Leukocyte cysteine proteinase inhibitor 1 is a small protein of the cystatin family, here from Archelosauria, the group that includes turtles, crocodilians and birds.

Its sequence is: MMTGGLSDTKAATPEIQHIVNQVKPQFESKENRNCAMFVAIAYRTQVVAGTIYFIKVQVSDATYAHLKVFQSLPHENEGPSLVSFQTGKTRDDPLTYF

The site spans a face of the target's sheet, including Gln46, Ile52, Lys68, Phe70 and Val83. Around it lie the N-terminal segment, the Val48–Gly50 loop, the stretch from Ser72 to Glu78, and a tail ending in Tyr97 and Phe98.

The starting design is a 90-residue minibinder: EVLFRERIKVKFKSPSSLFKILVEQDKYFSVLNKYFSEKEMEEINAFMNEFVNKVAKRKPGEDIEVETEIGGFKVSYKYKDGKVYQSVER

Predicted starting complex, target first:
């Protein structure tokens, strides 16, 4: 019933980088690309039956991607899933719903 | 006007796994993103979560059907016989 609203944009933490590292293979497979750089920059969250994350990730010196990631509840012992993503983003592009 | 109307087959073991199936529908969210504000998208996700929880708590044989109005559109979910029916229309 009472889900959380979409959070403000926050700076990435080591925990967010850990999530990003876990979905990196999914991103690389869908993009058919090996990413030497995959650094979490910022994120927003919404609590649902788990948590939806929108995460800005730096994928090169000049290029960013926005990831939509779903993390199930802790008791389910499942890793995060890459739901969708947008590429070709800049550092200043806002994290929005998608 | 009908923005979206689809039926999908779902196989899930928990509210989280059903939510994951529903949130992974790129076509649905691509359509919603064109017509709804950020706040309205947040409301739609919260409504989807409410639906998922009702499905999880259903009695054997019970069909779940919910609808609401967001942004002037009727947003509906129904669960029956392993399928989810979704629509957005005005």
């Amino acid at each position: 019933m009472m889900t959380g609203g979409l959070s403000d944009t926050k700076a990435a933490t080591p925990e967010i980088q850990h999530i990003v590292n876990q979905v990196k293979p999914q991103f690389e497979s869908k993009e058919n690309r090996n990413c030497a750089m995959f650094v979490a920059i910022a994120y927003r969250t919404q609590v649902v039956a788990g948590t939806i994350y929108f995460i800005k990730v730096q994928v090169s010196d000049a290029t960013y991607a926005h990831l939509k990631v779903f993390q199930s509840l802790p008791h389910e012992n499942e890793g995060p899933s890459l739901v969708s993503f947008q590429t070709g983003k800049t550092r200043d592009d806002p994290l929005t719903y998608f | 006007e009908v923005l979206f109307r689809e039926r999908i087959k779902v196989k899930f073991k928990s509210p989280s796994s059903l939510f994951k199936i529903l949130v992974e529908q790129d076509k649905y969210f691509s359509v919603l993103n064109k017509y709804f504000s950020e706040k309205e998208m947040e409301e739609i996700n919260a409504f989807m979560n409410e639906f998922v929880n009702k499905v999880a708590k259903r009695k054997p044989g019970e069909d779940i059907e919910v609808e609401t109005e967001i942004g002037g559109f009727k947003v509906s979910y129904k669960y029956k016989d392993g399928k989810v029916y979704q629509s957005v229309e005005r």

Every structure and binding effect described here is computed, and none has been measured. Each mutant is built on the best design so far, the baseline, and compared with it.

We begin with A46D, in the binder's helix 3, where alanine has no steady contact with the target. Computed binding goes down. The aspartate only grazes the target's Thr3, Gly4 and Gln46, so it probably brings a charge to the interface without a partner to offset it.

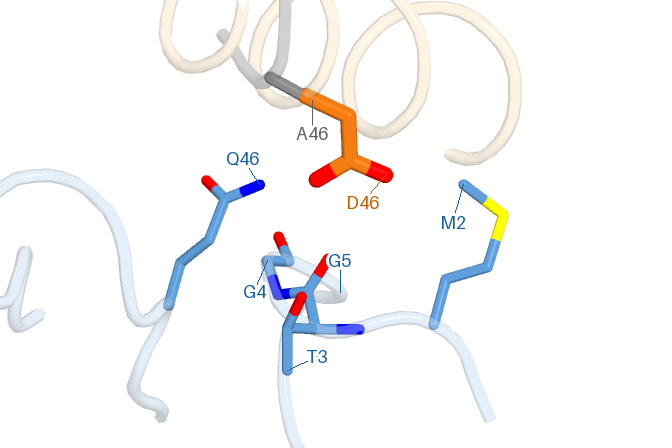
A46D near the target's Thr3, Gly4 and Gln46, with the old side chain gray, the new one orange and target residues blue. Each close-up shows one of several predicted models, with close polar atoms joined by dashes; the text counts only contacts that most of the models share.

N45W replaces a helix 3 asparagine that rests against the target's Gln46 and hydrogen-bonds to Tyr97. The result is a predicted loss. Tryptophan reaches further, to the target's Ile52 and Phe54, but gives up the hydrogen bond, and the added packing apparently fails to compensate.

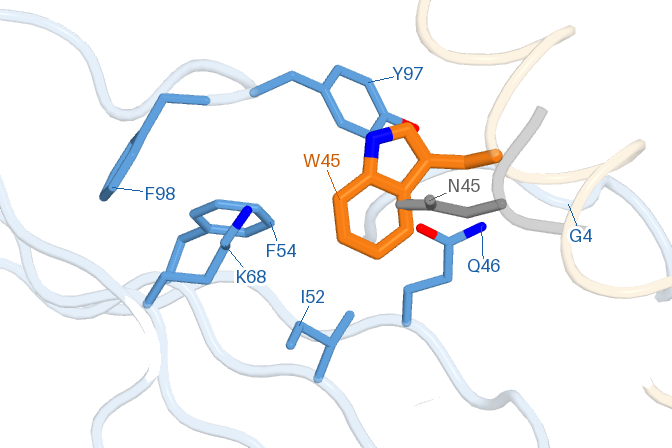
N45W among the target's Gln46, Ile52, Phe54 and Tyr97.

In helix 1, E24M changes a glutamate lying against the target's Val83. Computed binding goes up, and this becomes the baseline. Methionine touches the same valine, and a flexible, nonpolar side chain likely suits that greasy neighbor better than a carboxylate does. Nearby, binder Val23 now meets the target's Phe70.

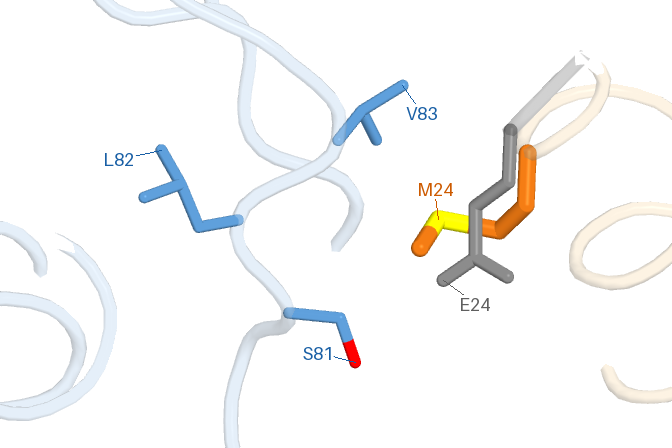
E24M beside the target's Ser81, Leu82 and Val83.

N33H alters a helix 2 asparagine that touches the target's Phe98. It comes out as a predicted loss. Histidine keeps that contact, which leaves no local explanation, although the distant binder Ser16 loses its hydrogen bond to the backbone of the target's Leu73.

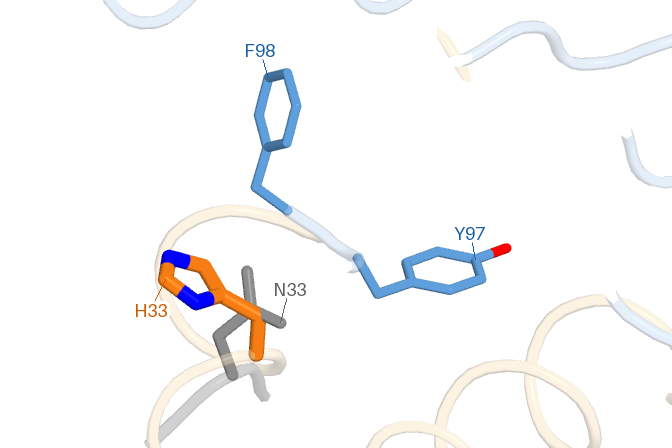
N33H beside the target's Tyr97 and Phe98.

The next mutant combines S16F, V23Y and N49V. In helix 1, Ser16 hydrogen-bonds to the target's backbone at Ala49 and Leu73, while Val23 touches Phe70. Asn49, in helix 3, hydrogen-bonds to the target's Thr3 and Ala49 backbone. Computed binding falls steeply, and the model finds no reliable binding arrangement. Phenylalanine and valine side chains cannot supply those bonds, but the blame can't be divided among the mutations.

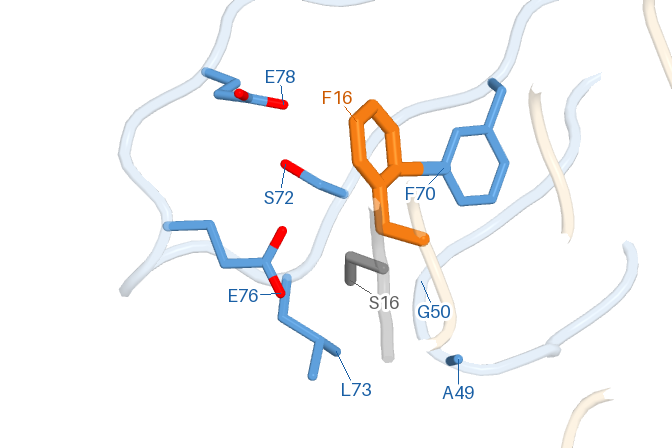
S16F near the target's Ala49, Ser72, Leu73 and Glu76.

E42Q, N45E and N49K together rework helix 3. Glu42 hydrogen-bonds to the target's Leu6 backbone, Asn45 to Gln46 and Tyr97, and Asn49 to Thr3 and the Ala49 backbone. The predicted loss is large, again with no trustworthy placement of the binder. Rearranging charges along this face may disrupt its hydrogen bonds, though no mutation is isolated.

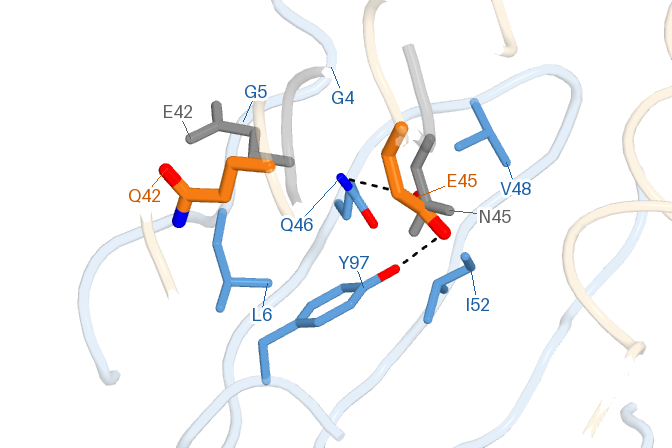
N45E and E42Q near the target's Leu6, Gln46 and Tyr97.

E38F, also in helix 3, replaces a glutamate that touches the target's Leu6 and Tyr97 and forms a salt bridge with Arg44. Computed binding drops. The ring settles against the target's Thr96 and Tyr97, but the salt bridge and the Leu6 contact are gone, suggesting that a polar side chain serves this spot better.

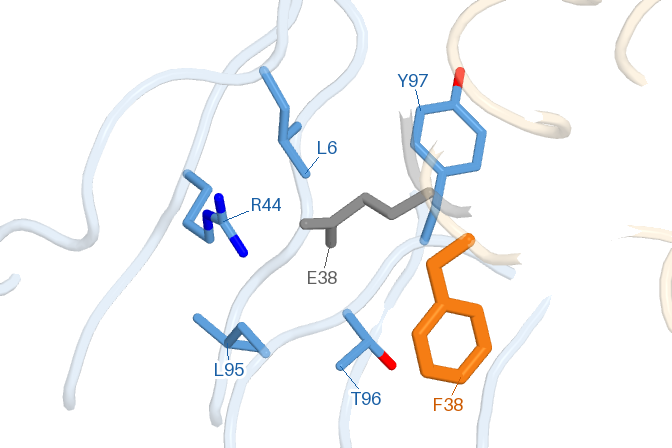
E38F among the target's Leu6, Arg44, Thr96 and Tyr97.

E42K reverses the charge of the glutamate that lies along the target's Gly5 and Leu6 and bonds to the Leu6 backbone. This gives a predicted loss. Lysine touches the target's Leu6 and Tyr97 but makes no hydrogen bond, plausibly because it cannot accept one from a backbone NH as a carboxylate can.

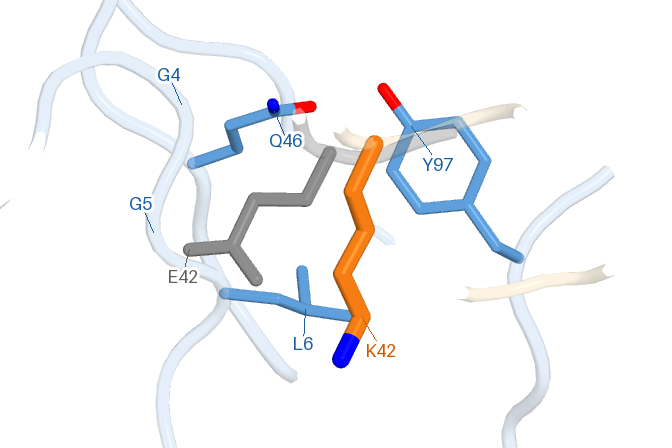
E42K beside the target's Gly5, Leu6 and Tyr97.

P15S, F19M and E38D come as a set. In helix 1, Pro15 just brushes the target's Ala49, and Phe19 nestles among Val48, Ala49, Ile52 and Phe70. Binder Glu38 holds the salt bridge to the target's Arg44. Computed binding goes down sharply. The binder shifts: Ser15 bonds to the target's Glu76, Met19 slides toward Ser81 and Val83, and Asp38 keeps only Tyr97. Losing an aromatic anchor could explain the movement, but the other mutations may contribute.

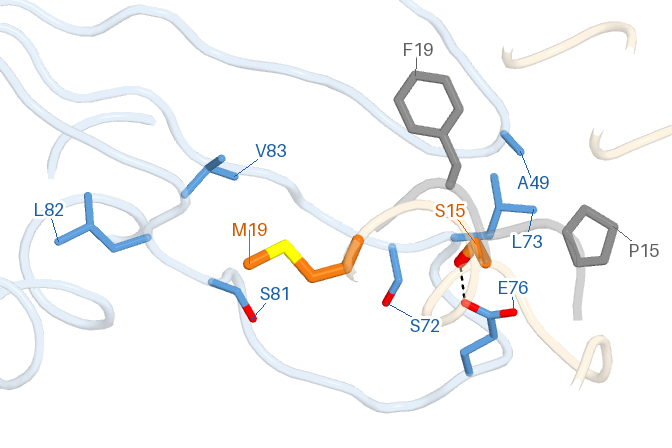
F19M and P15S, with the old binder laid onto the new pose, near the target's Ala49, Glu76, Ser81 and Val83.

S16A removes the hydroxyl from the serine that bonds to the target's Ala49 and Leu73 backbone and touches Ser72 and Glu76. The outcome is a predicted loss. Alanine retains only the target's Ser72. Since the size barely changes, the missing hydrogen bonds are the likely cause.

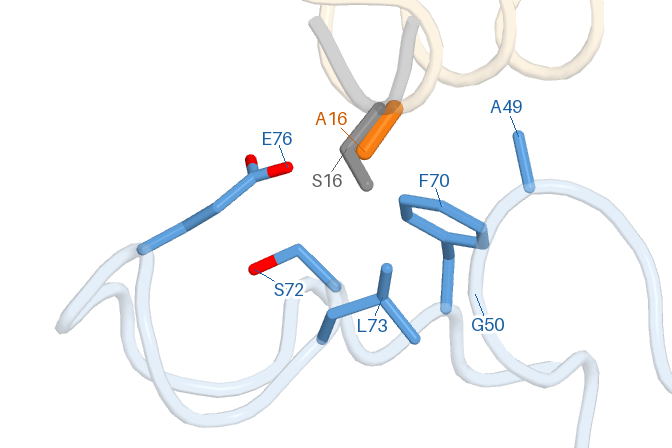
S16A among the target's Ala49, Ser72, Leu73 and Glu76.

V23F enlarges the helix 1 valine that touches the target's Phe70. Computed binding stays about level, and the baseline stands. The ring reaches the target's Ile52, Lys68 and Val83 but leaves Phe70, which looks like an even trade.

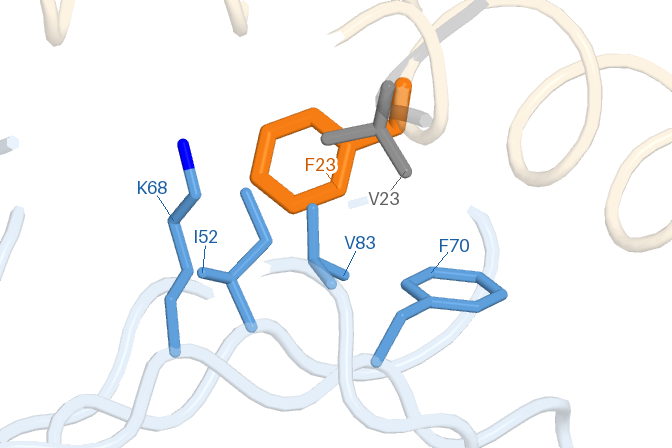
V23F among the target's Ile52, Lys68, Phe70 and Val83.

Another mutant joins V23L, N45T and N49S. The valine touches the target's Phe70, Asn45 bonds to Gln46 and Tyr97, and Asn49 bonds to Thr3 and the Ala49 backbone. The predicted gain is large, and all three are carried forward. Leu23 keeps the target's Phe70 while adding Ile52 and Val83. The compact Thr45 and Ser49 preserve the bonds to the target's Tyr97 and Ala49, dropping those to Gln46 and Thr3. Fuller nonpolar packing with smaller polar groups may give a closer fit, but the credit belongs to the set.

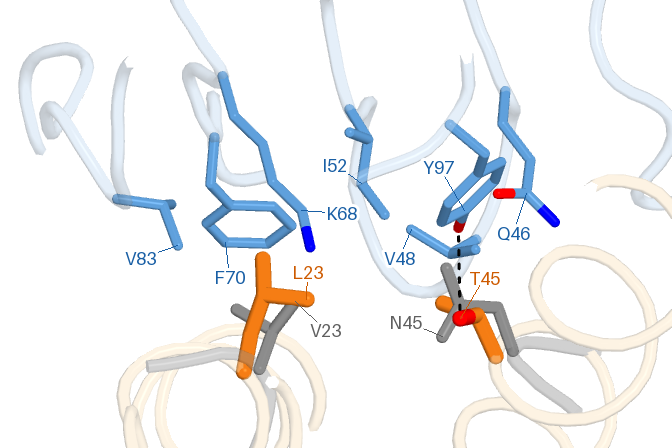
N45T and V23L near the target's Ile52, Phe70, Val83 and Tyr97.

K20E swaps the charge of a helix 1 lysine that lies across the target's Phe70 and hydrogen-bonds to Ser81. Computed binding plunges. Glutamate finds no lasting contact, the binder shifts, and its Ser16 loses the bond to the target's Ala49. Lysine's long stem and donor tip probably help hold the helix in place, and the target's nearby acidic residues may repel glutamate.

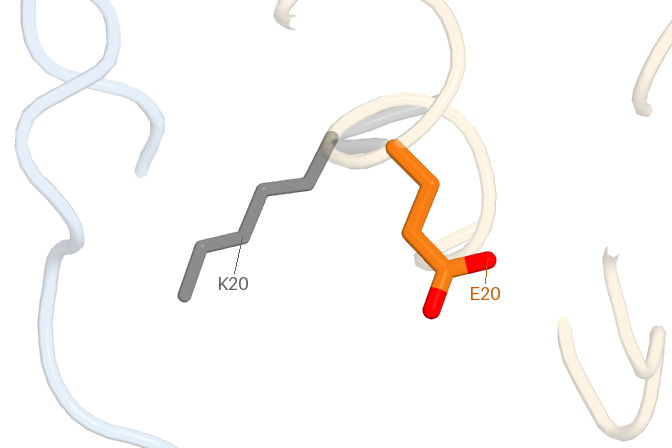
K20E, with the old binder laid onto the new pose and no target residue close enough to draw.

S16W, F19L and K20T all fall in helix 1. They replace the serine bonded to the target's Ala49, Leu73 and Glu76, the phenylalanine seated among Val48, Ala49, Ile52 and Phe70, and the lysine bonded to Ser81. A large predicted loss follows. Trp16 packs without hydrogen bonding, Leu19 no longer reaches the target's Ala49 or Ile52, and Thr20 hardly meets the surface. Any of these could contribute.

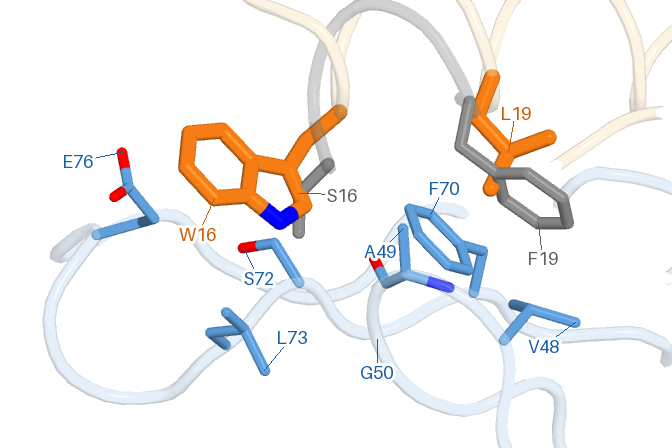
S16W and F19L near the target's Val48, Phe70, Leu73 and Glu76.

S17A changes a helix 1 serine that only skims the target's Glu76. Computed binding is essentially unchanged, so the serine stays. Alanine makes no steady contact, consistent with a position outside the working interface.

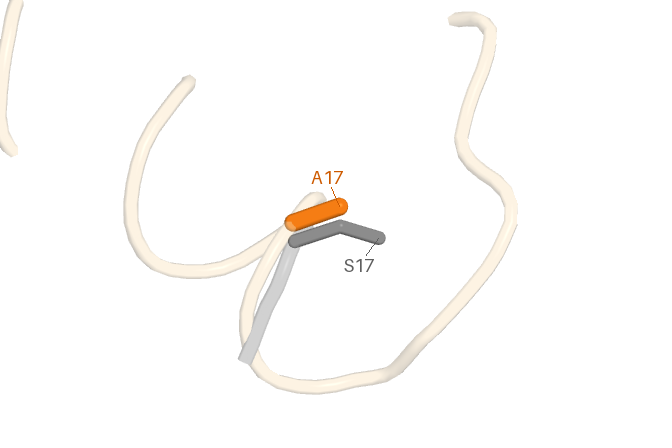
S17A, with no target residue close enough to draw.

P15H replaces the proline near the start of helix 1, in faint contact with the target's Ala49 and Glu76. Computed binding declines. Histidine makes only glancing contacts too, and binder Ser16 loses its bond to the target's Leu73. Proline's rigidity may help position its neighbor.

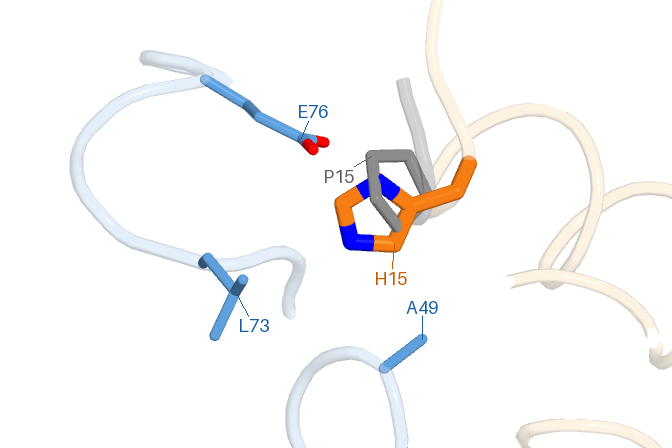
P15H near the target's Ala49, Leu73 and Glu76.

In the loop just before helix 1, S14Y replaces a serine that hydrogen-bonds to the target's Glu76. This brings a large predicted loss. Tyrosine scarcely touches the target, the Glu76 bond disappears, and binder Ser16 loses its bonds to the target's backbone. The ring is probably too long to put its hydroxyl where serine does.

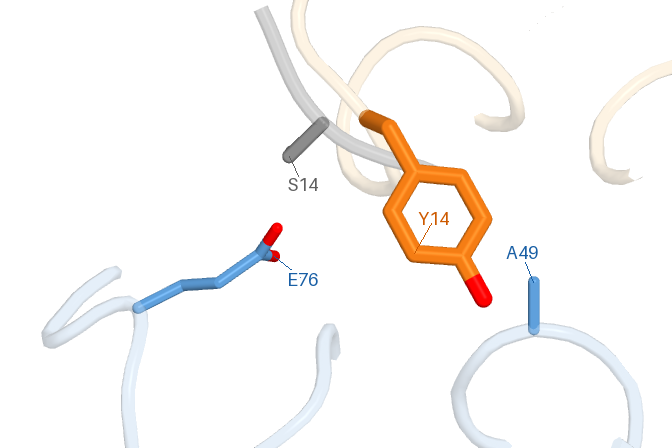
S14Y near the target's Ala49 and Glu76.

S16A returns on the current baseline, where the serine also bonds to the target's Glu76 and touches Phe70. Computed binding goes down here too. Alanine keeps only the Phe70 contact, which strengthens the inference that the hydroxyl matters.

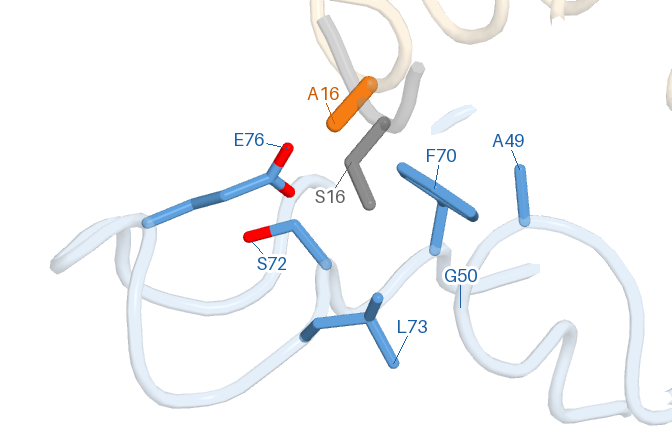
S16A among the target's Ala49, Phe70, Leu73 and Glu76.

F29Q replaces a helix 2 phenylalanine that barely reaches the target's Lys68. The result is a predicted gain, and the mutation is kept. Glutamine hydrogen-bonds to that lysine and rests against the target's Val83, so an underused ring apparently gives way to a better-matched polar group. Elsewhere, binder Met24 spreads onto the target's Ser81 and Leu82, while binder Glu38 loses its salt bridge, which evidently isn't essential.

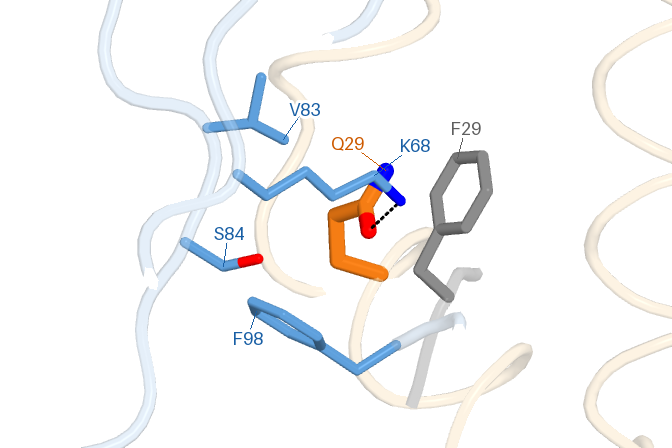
F29Q near the target's Lys68, Val83 and Ser84.

The best design overall carries V23L, E24M, F29Q, N45T and N49S. It has a confidently modelled interface and a large predicted gain over the start.

Its sequence is: EVLFRERIKVKFKSPSSLFKILLMQDKYQSVLNKYFSEKEMEEITAFMSEFVNKVAKRKPGEDIEVETEIGGFKVSYKYKDGKVYQSVER

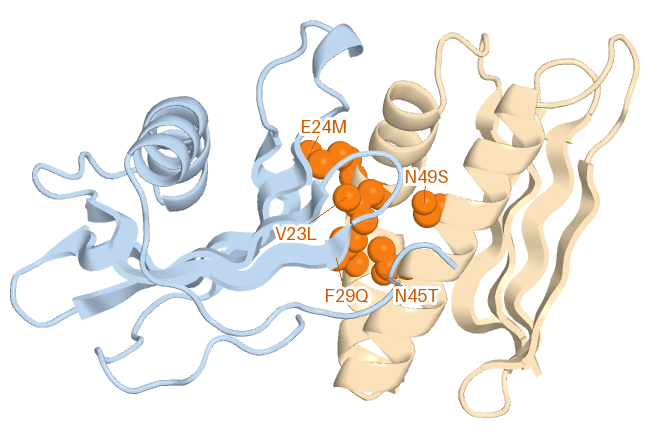
The whole final complex, with the target pale blue, the binder pale orange and side chains that differ from the start as orange spheres.

The predictions favor a binder that covers the target's nonpolar patch of Val48, Ile52, Phe70 and Val83, here with Phe19, Leu23 and Met24. Beside that patch, they favor long side chains with polar tips: Lys20 for the target's Ser81, and Gln29 for its Lys68.

At the loops, small hydrogen-bonding residues fare best. Binder Ser14 meets the target's Glu76, while Ser16 and Ser49 bond to its exposed backbone, and Pro15 is worth keeping. Along helix 3, the predictions favor Glu42 for the target's Leu6 backbone, with Glu38 and a compact polar residue such as Thr45 for Tyr97. Binder Met41 and Asn33 complete the contact with the target's tail.

The things to avoid are charge reversals at binder positions 20 and 42, an unpaired charge at 46, losing the hydroxyl at 16, and rings at 14, 15, 33, 38 or 45. In these models, extra bulk tends to be a poor exchange for a well-placed hydrogen bond.